The target is ureidoglycolate hydrolase from Rhodobacterales.

Target sequence: MRAVQARPITAAAFAPFGDVVEVGTVAPVSINAGLCDRFSDLASFDIEGGKLGLSLFQAELRALPYTCDLLERHPLGSQCFVPMSAARFLVIVAPDENGRPGPPQAFVATNTQAINIARNTWHGVLAPIEGSGLFAVIDRIGDGTNLEEHWLEEPTLITL

Starting binder sequence: YSELDRRLANEYMAEQRALRRSPEFQAGRAASPSSAEAYSGHRYAPEMREMLRALNQRYIRRRAAQ

A model of the two together, with the target as the first chain:
């Protein structure tokens, strides 16, 4: 079984796969008489047809080492995961190699980070390892097939 | 991570793969429409989800016992 060490997620490392939404990545604008800093436009949502919707995902916690044998992608839209409570969660992604996922990379994110997975990007399913497992999710709502699955012949073991 | 960590992960994966290949799992998948939002793609049947959830919980308990 192949092993991959998850690393703390950063915008630079995640850039090929999507956006990391957190404070401090852009210069803020002071609003509300100086009592709020706005960090604007931190994720690029991309959909074909349909509409953006907000859903809740209540995910089961996973144990480490985590066994990853499924990658998926959404050809019609991006997908943003926003933790709604204290959390640590795995973000597993892979480059596209001729319509199939290449070698997976793994990250760990915390409750101060939302993650937007770019449209049609190979990624592992939501895998919280600490916290409630409750996430707000912003993705496409619409007709048509929007899920492609790839089952790994050899599972990838994710460690911290 | 230890050889024990790898062995427990391999055993979990073997159990999960056996479940997914079983005729009962395959029949349940084919018979059940998505119960989630229609716009996110297809979903596993509730019985399939219960079986996979139980394997995940067993793995969590075995890891916690270490």
């Amino acid at each position: 079984m192949r092993a991959v060490q998850a690393r703390p997620i950063t915008a630079a490392a995640f850039a090929p796969f999507g956006d990391v939404v957190e404070v401090g990545t852009v210069a803020p604008v002071s609003i509300n008489a100086g009592l709020c800093d706005r960090f604007s436009d931190l994720a690029s949502f991309d959909i074909e047809g349909g509409k953006l919707g907000l859903s809740l995902f209540q995910a089961e916690l996973r144990a480490l080492p985590y066994t990853c044998d499924l990658l998926e992608r959404h050809p019609l839209g991006s997908q943003c995961f926003v933790p709604m409570s204290a959390a640590r969660f795995l973000v597993i992604v892979a480059p596209d190699e001729n319509g199939r996922p290449g070698p997976p990379q793994a990250f760990v994110a915390t409750n101060t980070q939302a993650i937007n997975i770019a449209r049609n990007t190979w990624h592992g399913v939501l895998a919280p390892i600490e916290g409630s497992g409750l996430f707000a999710v912003i993705d496409r709502i619409g007709d048509g097939t929007n899920l492609e699955e790839h089952w790994l012949e050899e599972p990838t073991l994710i460690t911290l | 991570y230890s050889e024990l960590d790898r062995r427990l992960a391999n055993e979990y994966m073997a159990e999960q793969r056996a479940l997914r290949r079983s005729p009962e799992f395959q029949a349940g998948r084919a018979a059940s429409p998505s119960s989630a939002e229609a716009y996110s793609g297809h979903r596993y049947a509730p019985e399939m989800r219960e079986m996979l959830r139980a394997l995940n919980q067993r793995y969590i308990r075995r890891r916690a016992a270490q």

Every structure and binding outcome here is a computed prediction, not a laboratory measurement.

## Trial 1: Tyr12Leu

Q: Tyr12, in the binder's first helix, rests against the target's Thr67. What happens if it becomes leucine?

A: Predicted binding is far weaker, and the variant cannot be placed reliably on the target. The broad aromatic ring probably covers Thr67 in a way that leucine cannot. The starting design remains the parent sequence, the best so far and the basis for the next mutation.

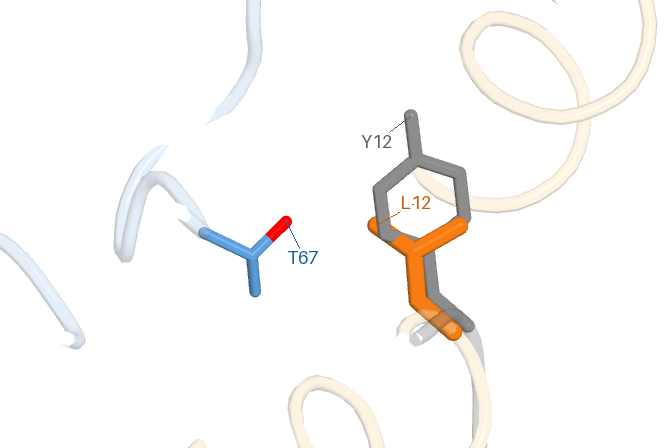
Tyr12Leu on the parent's pose beside target Thr67, with the old side chain gray, the new one orange and the target blue. The close-ups each come from a single predicted structure, whose polar contacts are dashed; the discussion ignores those that don't recur across predictions.

## Trial 2: Asn10Leu

Q: Asn10, also in helix 1, only grazes the target's Met1. How does leucine fare here?

A: Computed binding goes up, and Asn10Leu joins the parent sequence. Leu10 settles against Met1, whose greasy side chain likely prefers a hydrocarbon neighbor to a polar amide.

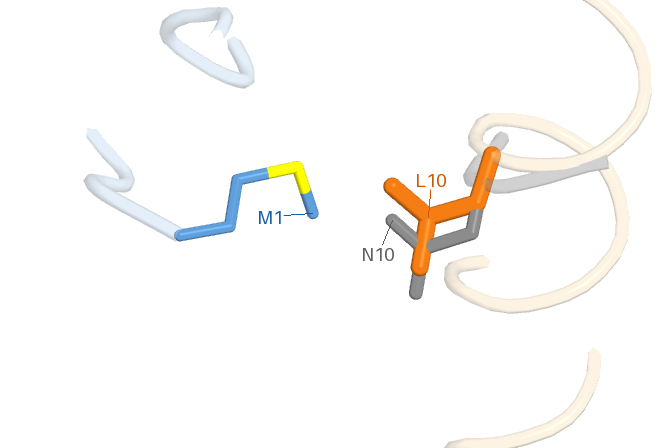
Asn10Leu beside target Met1.

## Trial 3: Ala38Gly

Q: Ala38 lies in the binder's loop between helices 2 and 3, with no lasting target contact. What does trimming it to glycine do?

A: Predicted binding is about the same, so alanine stays. Gly38 brushes the target's Arg140, Gly142, Gly144 and Asn146, apparently too lightly to matter.

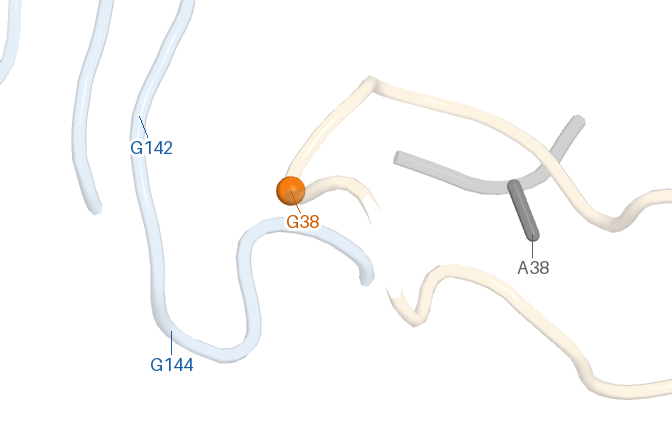
Ala38Gly in the variant's pose, near target Gly142 and Gly144.

## Trial 4: Ala36Tyr

Q: In the same loop, Ala36 skims the target's Gly144, Thr145 and Leu147. What is the effect of a much larger tyrosine?

A: Computed binding hardly moves, and the mutation is left out. Tyr36 makes only glancing contact with target Gly142, suggesting that the ring finds no pocket to fill.

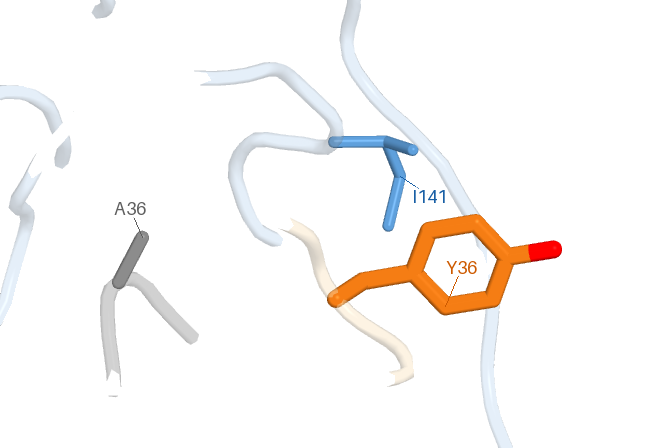
Ala36Tyr in the variant's pose, near target Ile141.

## Trial 5: Ser40Asp

Q: Ser40, further along the binder's loop, has no regular partner on the target. What if aspartate puts a negative charge there?

A: Predicted binding is essentially unchanged, and the parent sequence keeps serine. Asp40 just reaches target Leu147, whose nonpolar side chain has little to offer a carboxylate.

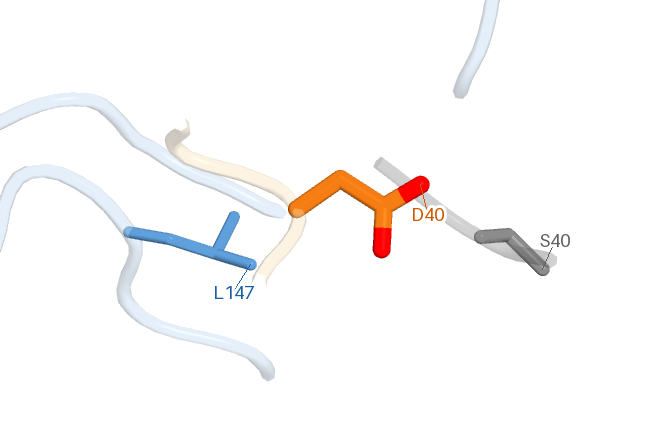
Ser40Asp in the variant's pose, near target Leu147.

## Trial 6: Tyr1Ser

Q: The binder's first residue, Tyr1, lies against the target's Pro65 and Thr159. How does serine compare?

A: Computed binding goes down sharply, leaving no dependable bound arrangement, so tyrosine stays. A small polar serine probably leaves bare the surface that the ring covers. Even a terminal residue can be important to a modelled interface.

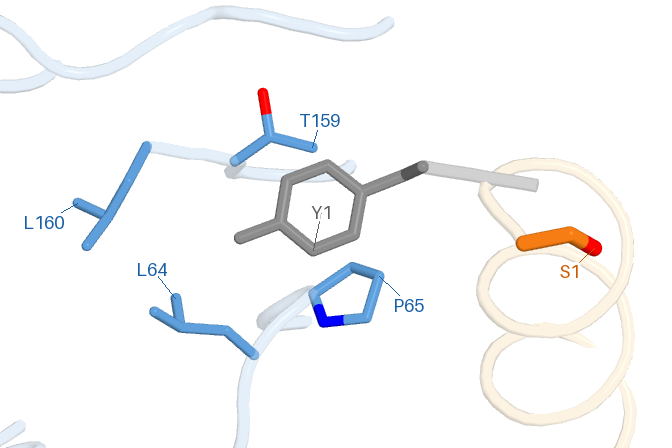
Tyr1Ser on the parent's pose, with target Leu64, Pro65, Thr159 and Leu160.

## Trial 7: Asn56Gln

Q: Asn56, in the binder's third helix, hydrogen-bonds to the backbone of target Leu61. What happens with glutamine, which carries the same amide one carbon further out?

A: The mutation is predicted to diminish binding greatly and is dropped. The variant's position on the target is uncertain. Hydrogen bonds are sensitive to distance and angle, and a backbone partner has little freedom to adjust, so the longer side chain may overshoot.

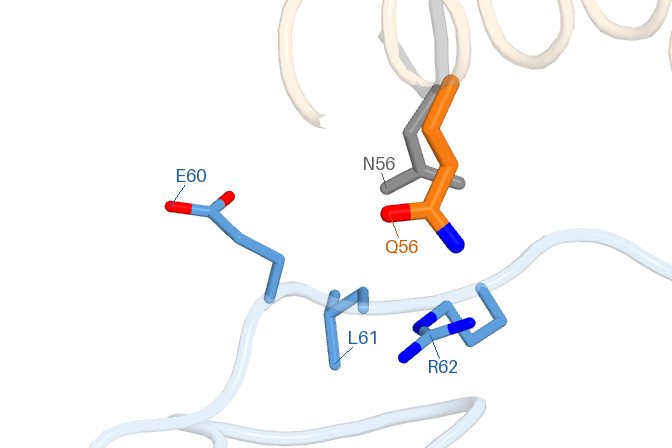
Asn56Gln on the parent's pose, with target Glu60, Leu61 and Arg62.

## Trial 8: Arg17Gln

Q: From helix 1, Arg17 forms a salt bridge with target Asp69, hydrogen-bonds to the target backbone at Leu152 and Glu153, and leans on Pro155. What does glutamine do in its place?

A: Predicted binding is much weaker, with no trustworthy model of the complex, and Arg17 stays. Glutamine can donate hydrogen bonds, but it is shorter and uncharged, so it probably cannot serve both the acid and the backbone nearby.

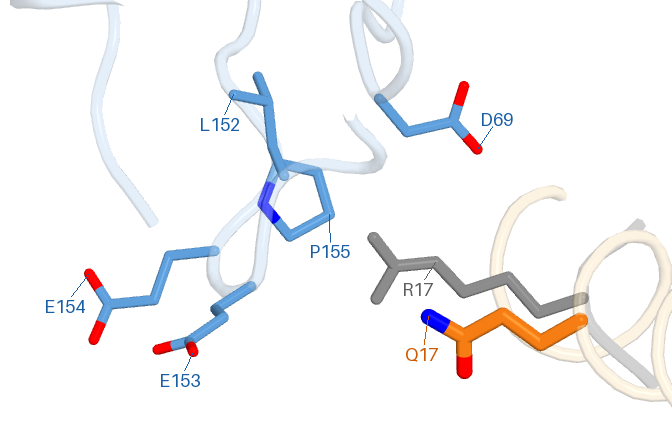
Arg17Gln with target Asp69, Leu152, Glu153, Glu154 and Pro155.

## Trial 9: Ala9Glu

Q: Ala9, in helix 1, lightly touches the target's Pro65, Thr67 and Leu157. What comes of making it glutamate?

A: Computed binding falls steeply, and no clear binding position emerges. The likely trouble is that a larger, charged side chain enters a tight, mostly nonpolar space, where it must shed water without gaining an opposite charge. The parent sequence keeps Ala9.

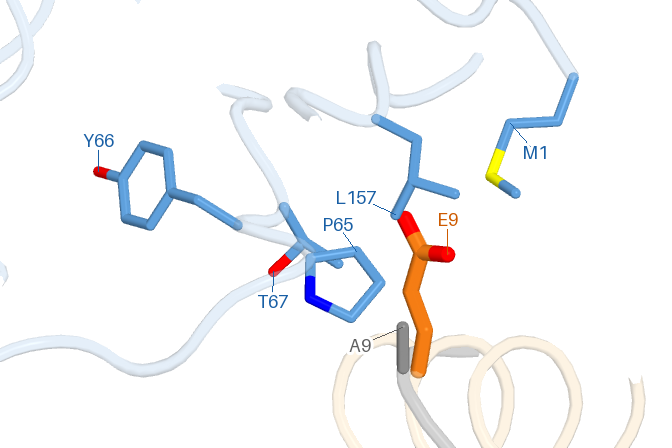
Ala9Glu on the parent's pose, with target Met1, Pro65, Tyr66, Thr67 and Leu157.

## Trial 10: Leu10Asn, Met13Leu, Ser35Arg, Asn56Gln

Q: In helix 1, Leu10 rests on target Met1, and Met13 on target Thr67, Asp69 and Pro155. The loop's Ser35 grazes target Leu147, while Asn56 bonds to the target backbone at Leu61. What do Leu10Asn, Met13Leu, Ser35Arg and Asn56Gln do together?

A: Predicted binding is far weaker, and none is kept. No reliable complex is available to inspect, but Asn56Gln caused a large drop alone and could account for this one. Undoing Asn10Leu probably adds to the cost. The effects of the other two cannot be separated.

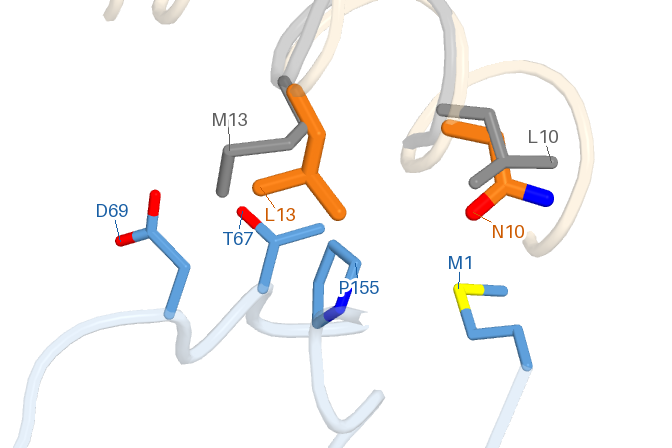
Met13Leu and Leu10Asn on the parent's pose, with target Met1, Thr67, Asp69 and Pro155.

## Trial 11: Tyr1Leu, Leu10Arg, Met13Leu, Ala36Arg

Q: The binder's Tyr1 covers target Pro65 and Thr159, Leu10 and Met13 sit as just described, and Ala36 skims target Gly144, Thr145 and Leu147. How does the combination of Tyr1Leu, Leu10Arg, Met13Leu and Ala36Arg fare?

A: Computed binding holds about level, and the parent sequence is unchanged. Leu1 lies against target Pro65, Leu157 and Thr159, Arg10 and Leu13 keep their predecessors' partners, and Arg36 finds no steady one. Elsewhere, binder His42 gains a hydrogen bond to target Glu149, while binder Asp5 leaves target Pro65.

Set beside Tyr1Ser, this suggests that position 1 needs nonpolar bulk more than a ring, although gains and losses within the group may cancel.

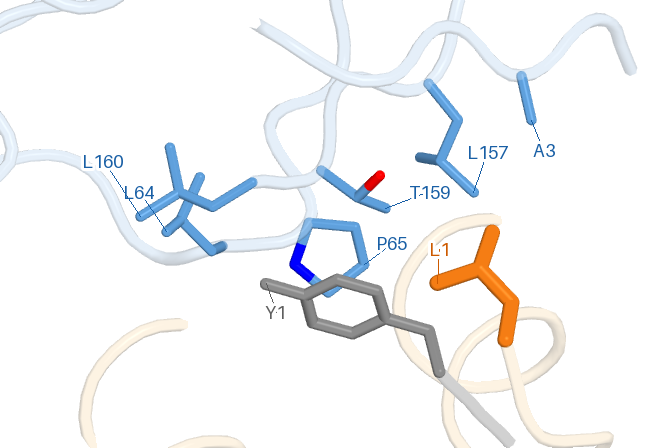
Tyr1Leu with target Ala3, Leu64, Pro65, Leu157, Thr159 and Leu160.

## Trial 12: Asn56Glu

Q: What if binder Asn56, with its hydrogen bond to the backbone of target Leu61, becomes glutamate?

A: Computed binding goes down heavily, the binder has no convincing placement, and asparagine stays. Glutamate and glutamine differ in charge but share an extra carbon, which points to length as the likely problem for both.

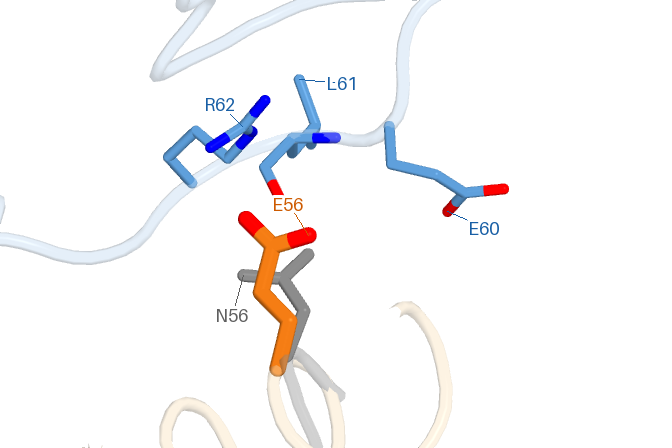
Asn56Glu on the parent's pose, with target Glu60, Leu61 and Arg62.

## Trial 13: Arg20Leu

Q: Arg20, late in helix 1, makes a salt bridge with target Asp69 and lies along target Trp151. What does leucine do here?

A: It is predicted to boost binding, and Arg20Leu enters the parent sequence. Leu20 gives up the salt bridge but stays against Trp151, and the binder shifts. Its Tyr1 gains a hydrogen bond to the backbone of target Met1, its Ala9 meets Thr67, and its Leu10 reaches Pro155. In exchange, binder Tyr1, Met13 and Arg17 lose their packing against target Thr159, Thr67 and Pro155, respectively.

Leucine plausibly suits the tryptophan ring, though the gain may owe as much to the new seating.

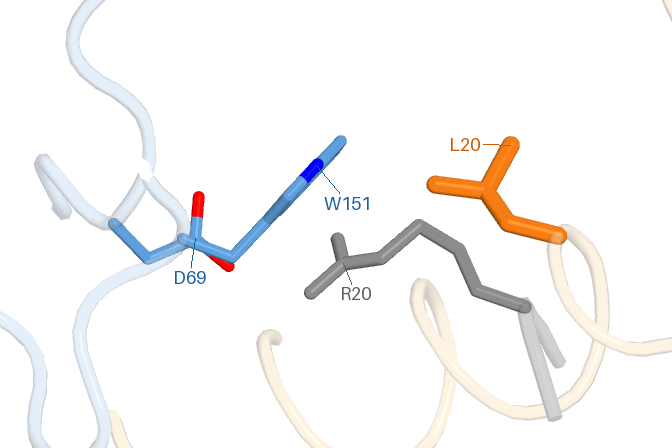
Arg20Leu with target Asp69 and Trp151.

## Trial 14: Ala38Ser

Q: The backbone of binder Ala38 now hydrogen-bonds to that of target Asn146. What follows when serine adds a hydroxyl?

A: Predicted binding stays much the same, and the mutation is not adopted. Ser38 only brushes target Gly142, Asn146 and Leu147. Binder Tyr1 and Ile60 pick up packing against target Met1 and Arg62, while binder Leu10 and Tyr39 lose theirs with Met1 and Asn146. These trades may simply balance.

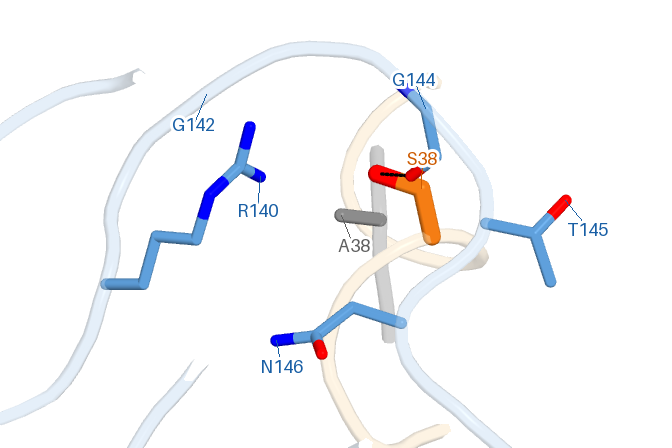
Ala38Ser with target Arg140, Gly142, Gly144, Thr145 and Asn146.

## Trial 15: Gln16Arg

Q: Gln16, in helix 1, makes faint contact with the target's Asp69 and Trp151. How does a positively charged arginine fare?

A: Predicted binding is weaker, so Gln16 stays. Arg16 does form a salt bridge with Asp69, but the binder moves. Its Tyr1 and Arg6 lose their holds on target Met1, and its Ala9 leaves Thr67. Binder Tyr1, Met13 and Tyr59 regain contacts with target Thr159, Thr67 and Pro65, respectively. The rearrangement seems to cost more than the new charge pair provides.

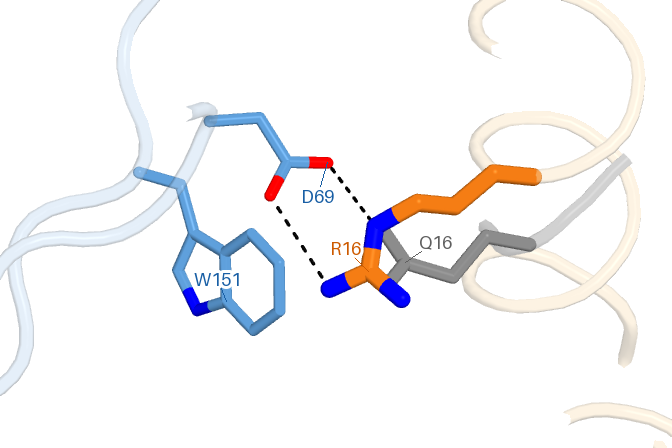
Gln16Arg with target Asp69 and Trp151.

## Trial 16: Leu20Arg, Gly28Leu, Ala38Gly, Tyr59His

Q: Binder Leu20 rests on target Trp151, Gly28 in helix 2 has no steady partner, and Ala38 shares a backbone hydrogen bond with target Asn146. In helix 3, Tyr59 lies against target Ala63 and hydrogen-bonds to Thr67. What is the joint effect of Leu20Arg, Gly28Leu, Ala38Gly and Tyr59His?

A: Computed binding goes up, and all four pass into the parent sequence. Arg20 lies on Trp151 without its former salt bridge, Leu28 makes no lasting contact, Gly38 bonds backbone to backbone with target Gly144, and His59 only grazes Ala63 and Thr67.

Elsewhere, binder Gln16 gains a hydrogen bond to target Asp69, and binder Ser40 meets target His74 and bonds to Gln79. Binder Tyr39 lets go of target His74, Asp139 and Arg140. Glycine's flexibility may help the loop resettle, but Ala38Gly alone was neutral in an earlier parent sequence, and no single mutation can take the credit.

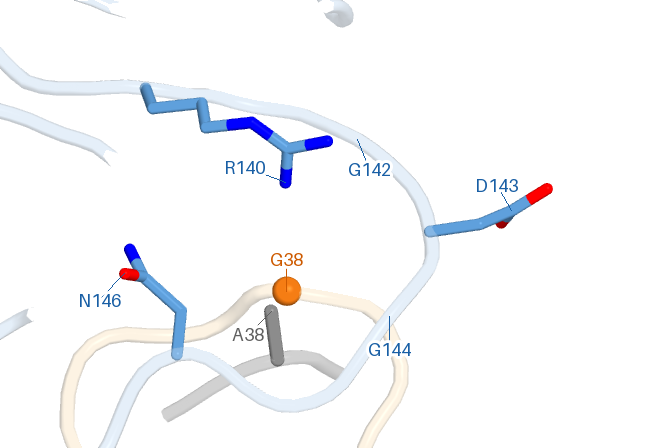
Ala38Gly with target Arg140, Gly142, Asp143, Gly144 and Asn146.

## Trial 17: Arg20Pro

Q: Binder Arg20 again lies along target Trp151. What happens with proline?

A: The mutation is predicted to diminish binding, and arginine is retained. Pro20 has no steady target contact, and the binder's Gln16, Gly38 and Ser40 lose their links to target Asp69, Gly144 and His74. Proline probably lacks the reach to Trp151 that leucine and arginine share, and with no backbone NH it may also distort the helix.

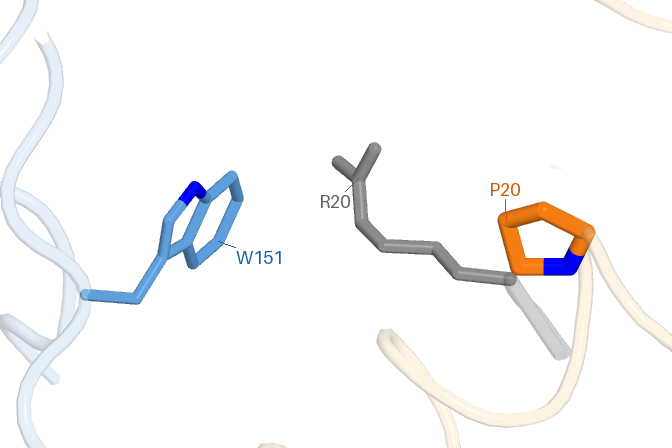
Arg20Pro beside target Trp151.

## Trial 18: Tyr39Arg

Q: Tyr39, in the binder's loop, now just skims the target's Asn146 and Leu147. What does arginine do there?

A: There is little change in computed binding, so tyrosine stays. Arg39 lies against target Gly144 and Thr145, and its backbone bonds to those of Asn146 and Leu147. Binder Ser40 loses its hydrogen bond to target Gln79, which may offset these additions.

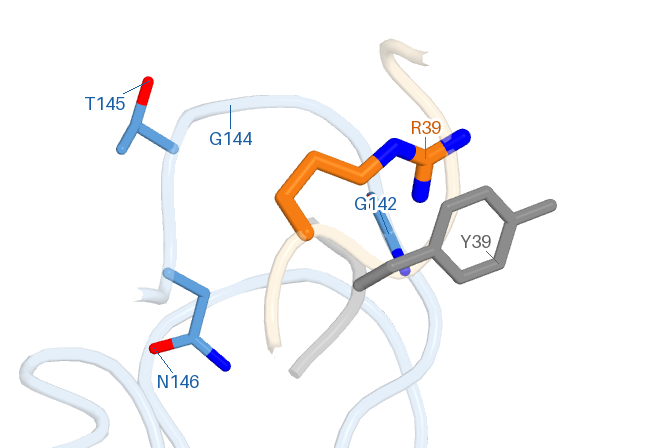
Tyr39Arg with target Gly142, Gly144, Thr145 and Asn146.

## The resulting design

The best design overall comes from trial 16, with predicted binding far stronger than the starting design's and a confidently modelled interface. It differs from the start by Asn10Leu, Gly28Leu, Ala38Gly and Tyr59His.

Final binder sequence: YSELDRRLALEYMAEQRALRRSPEFQALRAASPSSAEGYSGHRYAPEMREMLRALNQRHIRRRAAQ

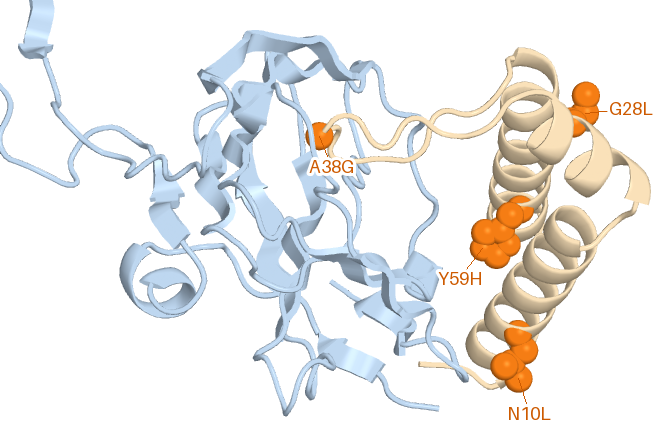
The whole final complex, with the target pale blue, the binder pale orange and the side chains that differ from the start as orange spheres.

## What this target wants from a binder

The predictions favor a binder whose N-terminus and first helix fit closely over the target's Met1, Pro65, Thr67, Pro155 and Leu157. That means a bulky, largely nonpolar residue at binder position 1, a small alanine at 9, leucine over asparagine at 10, and tyrosine over leucine at 12. Position 20 does best with a side chain that can lie against target Trp151, as leucine and arginine do.

They also favor keeping the binder's polar anchors: Arg17 for target Asp69 and the backbone around Leu152, and the short amide of Asn56 for the backbone of target Leu61. In the final model, helix 3 adds salt bridges from Arg49 and Arg53 to target Glu60, though no trial tests them. The binder's loop is more forgiving, with single mutations at 36, 38, 39 and 40 making little predicted difference.

The changes to avoid, by these predictions, are serine at position 1, glutamate at 9, glutamine at 17, proline at 20 and a longer side chain at 56. Arginine at 16 is disfavored too, despite its salt bridge, so a new charge pair is best judged by how the whole interface settles around it.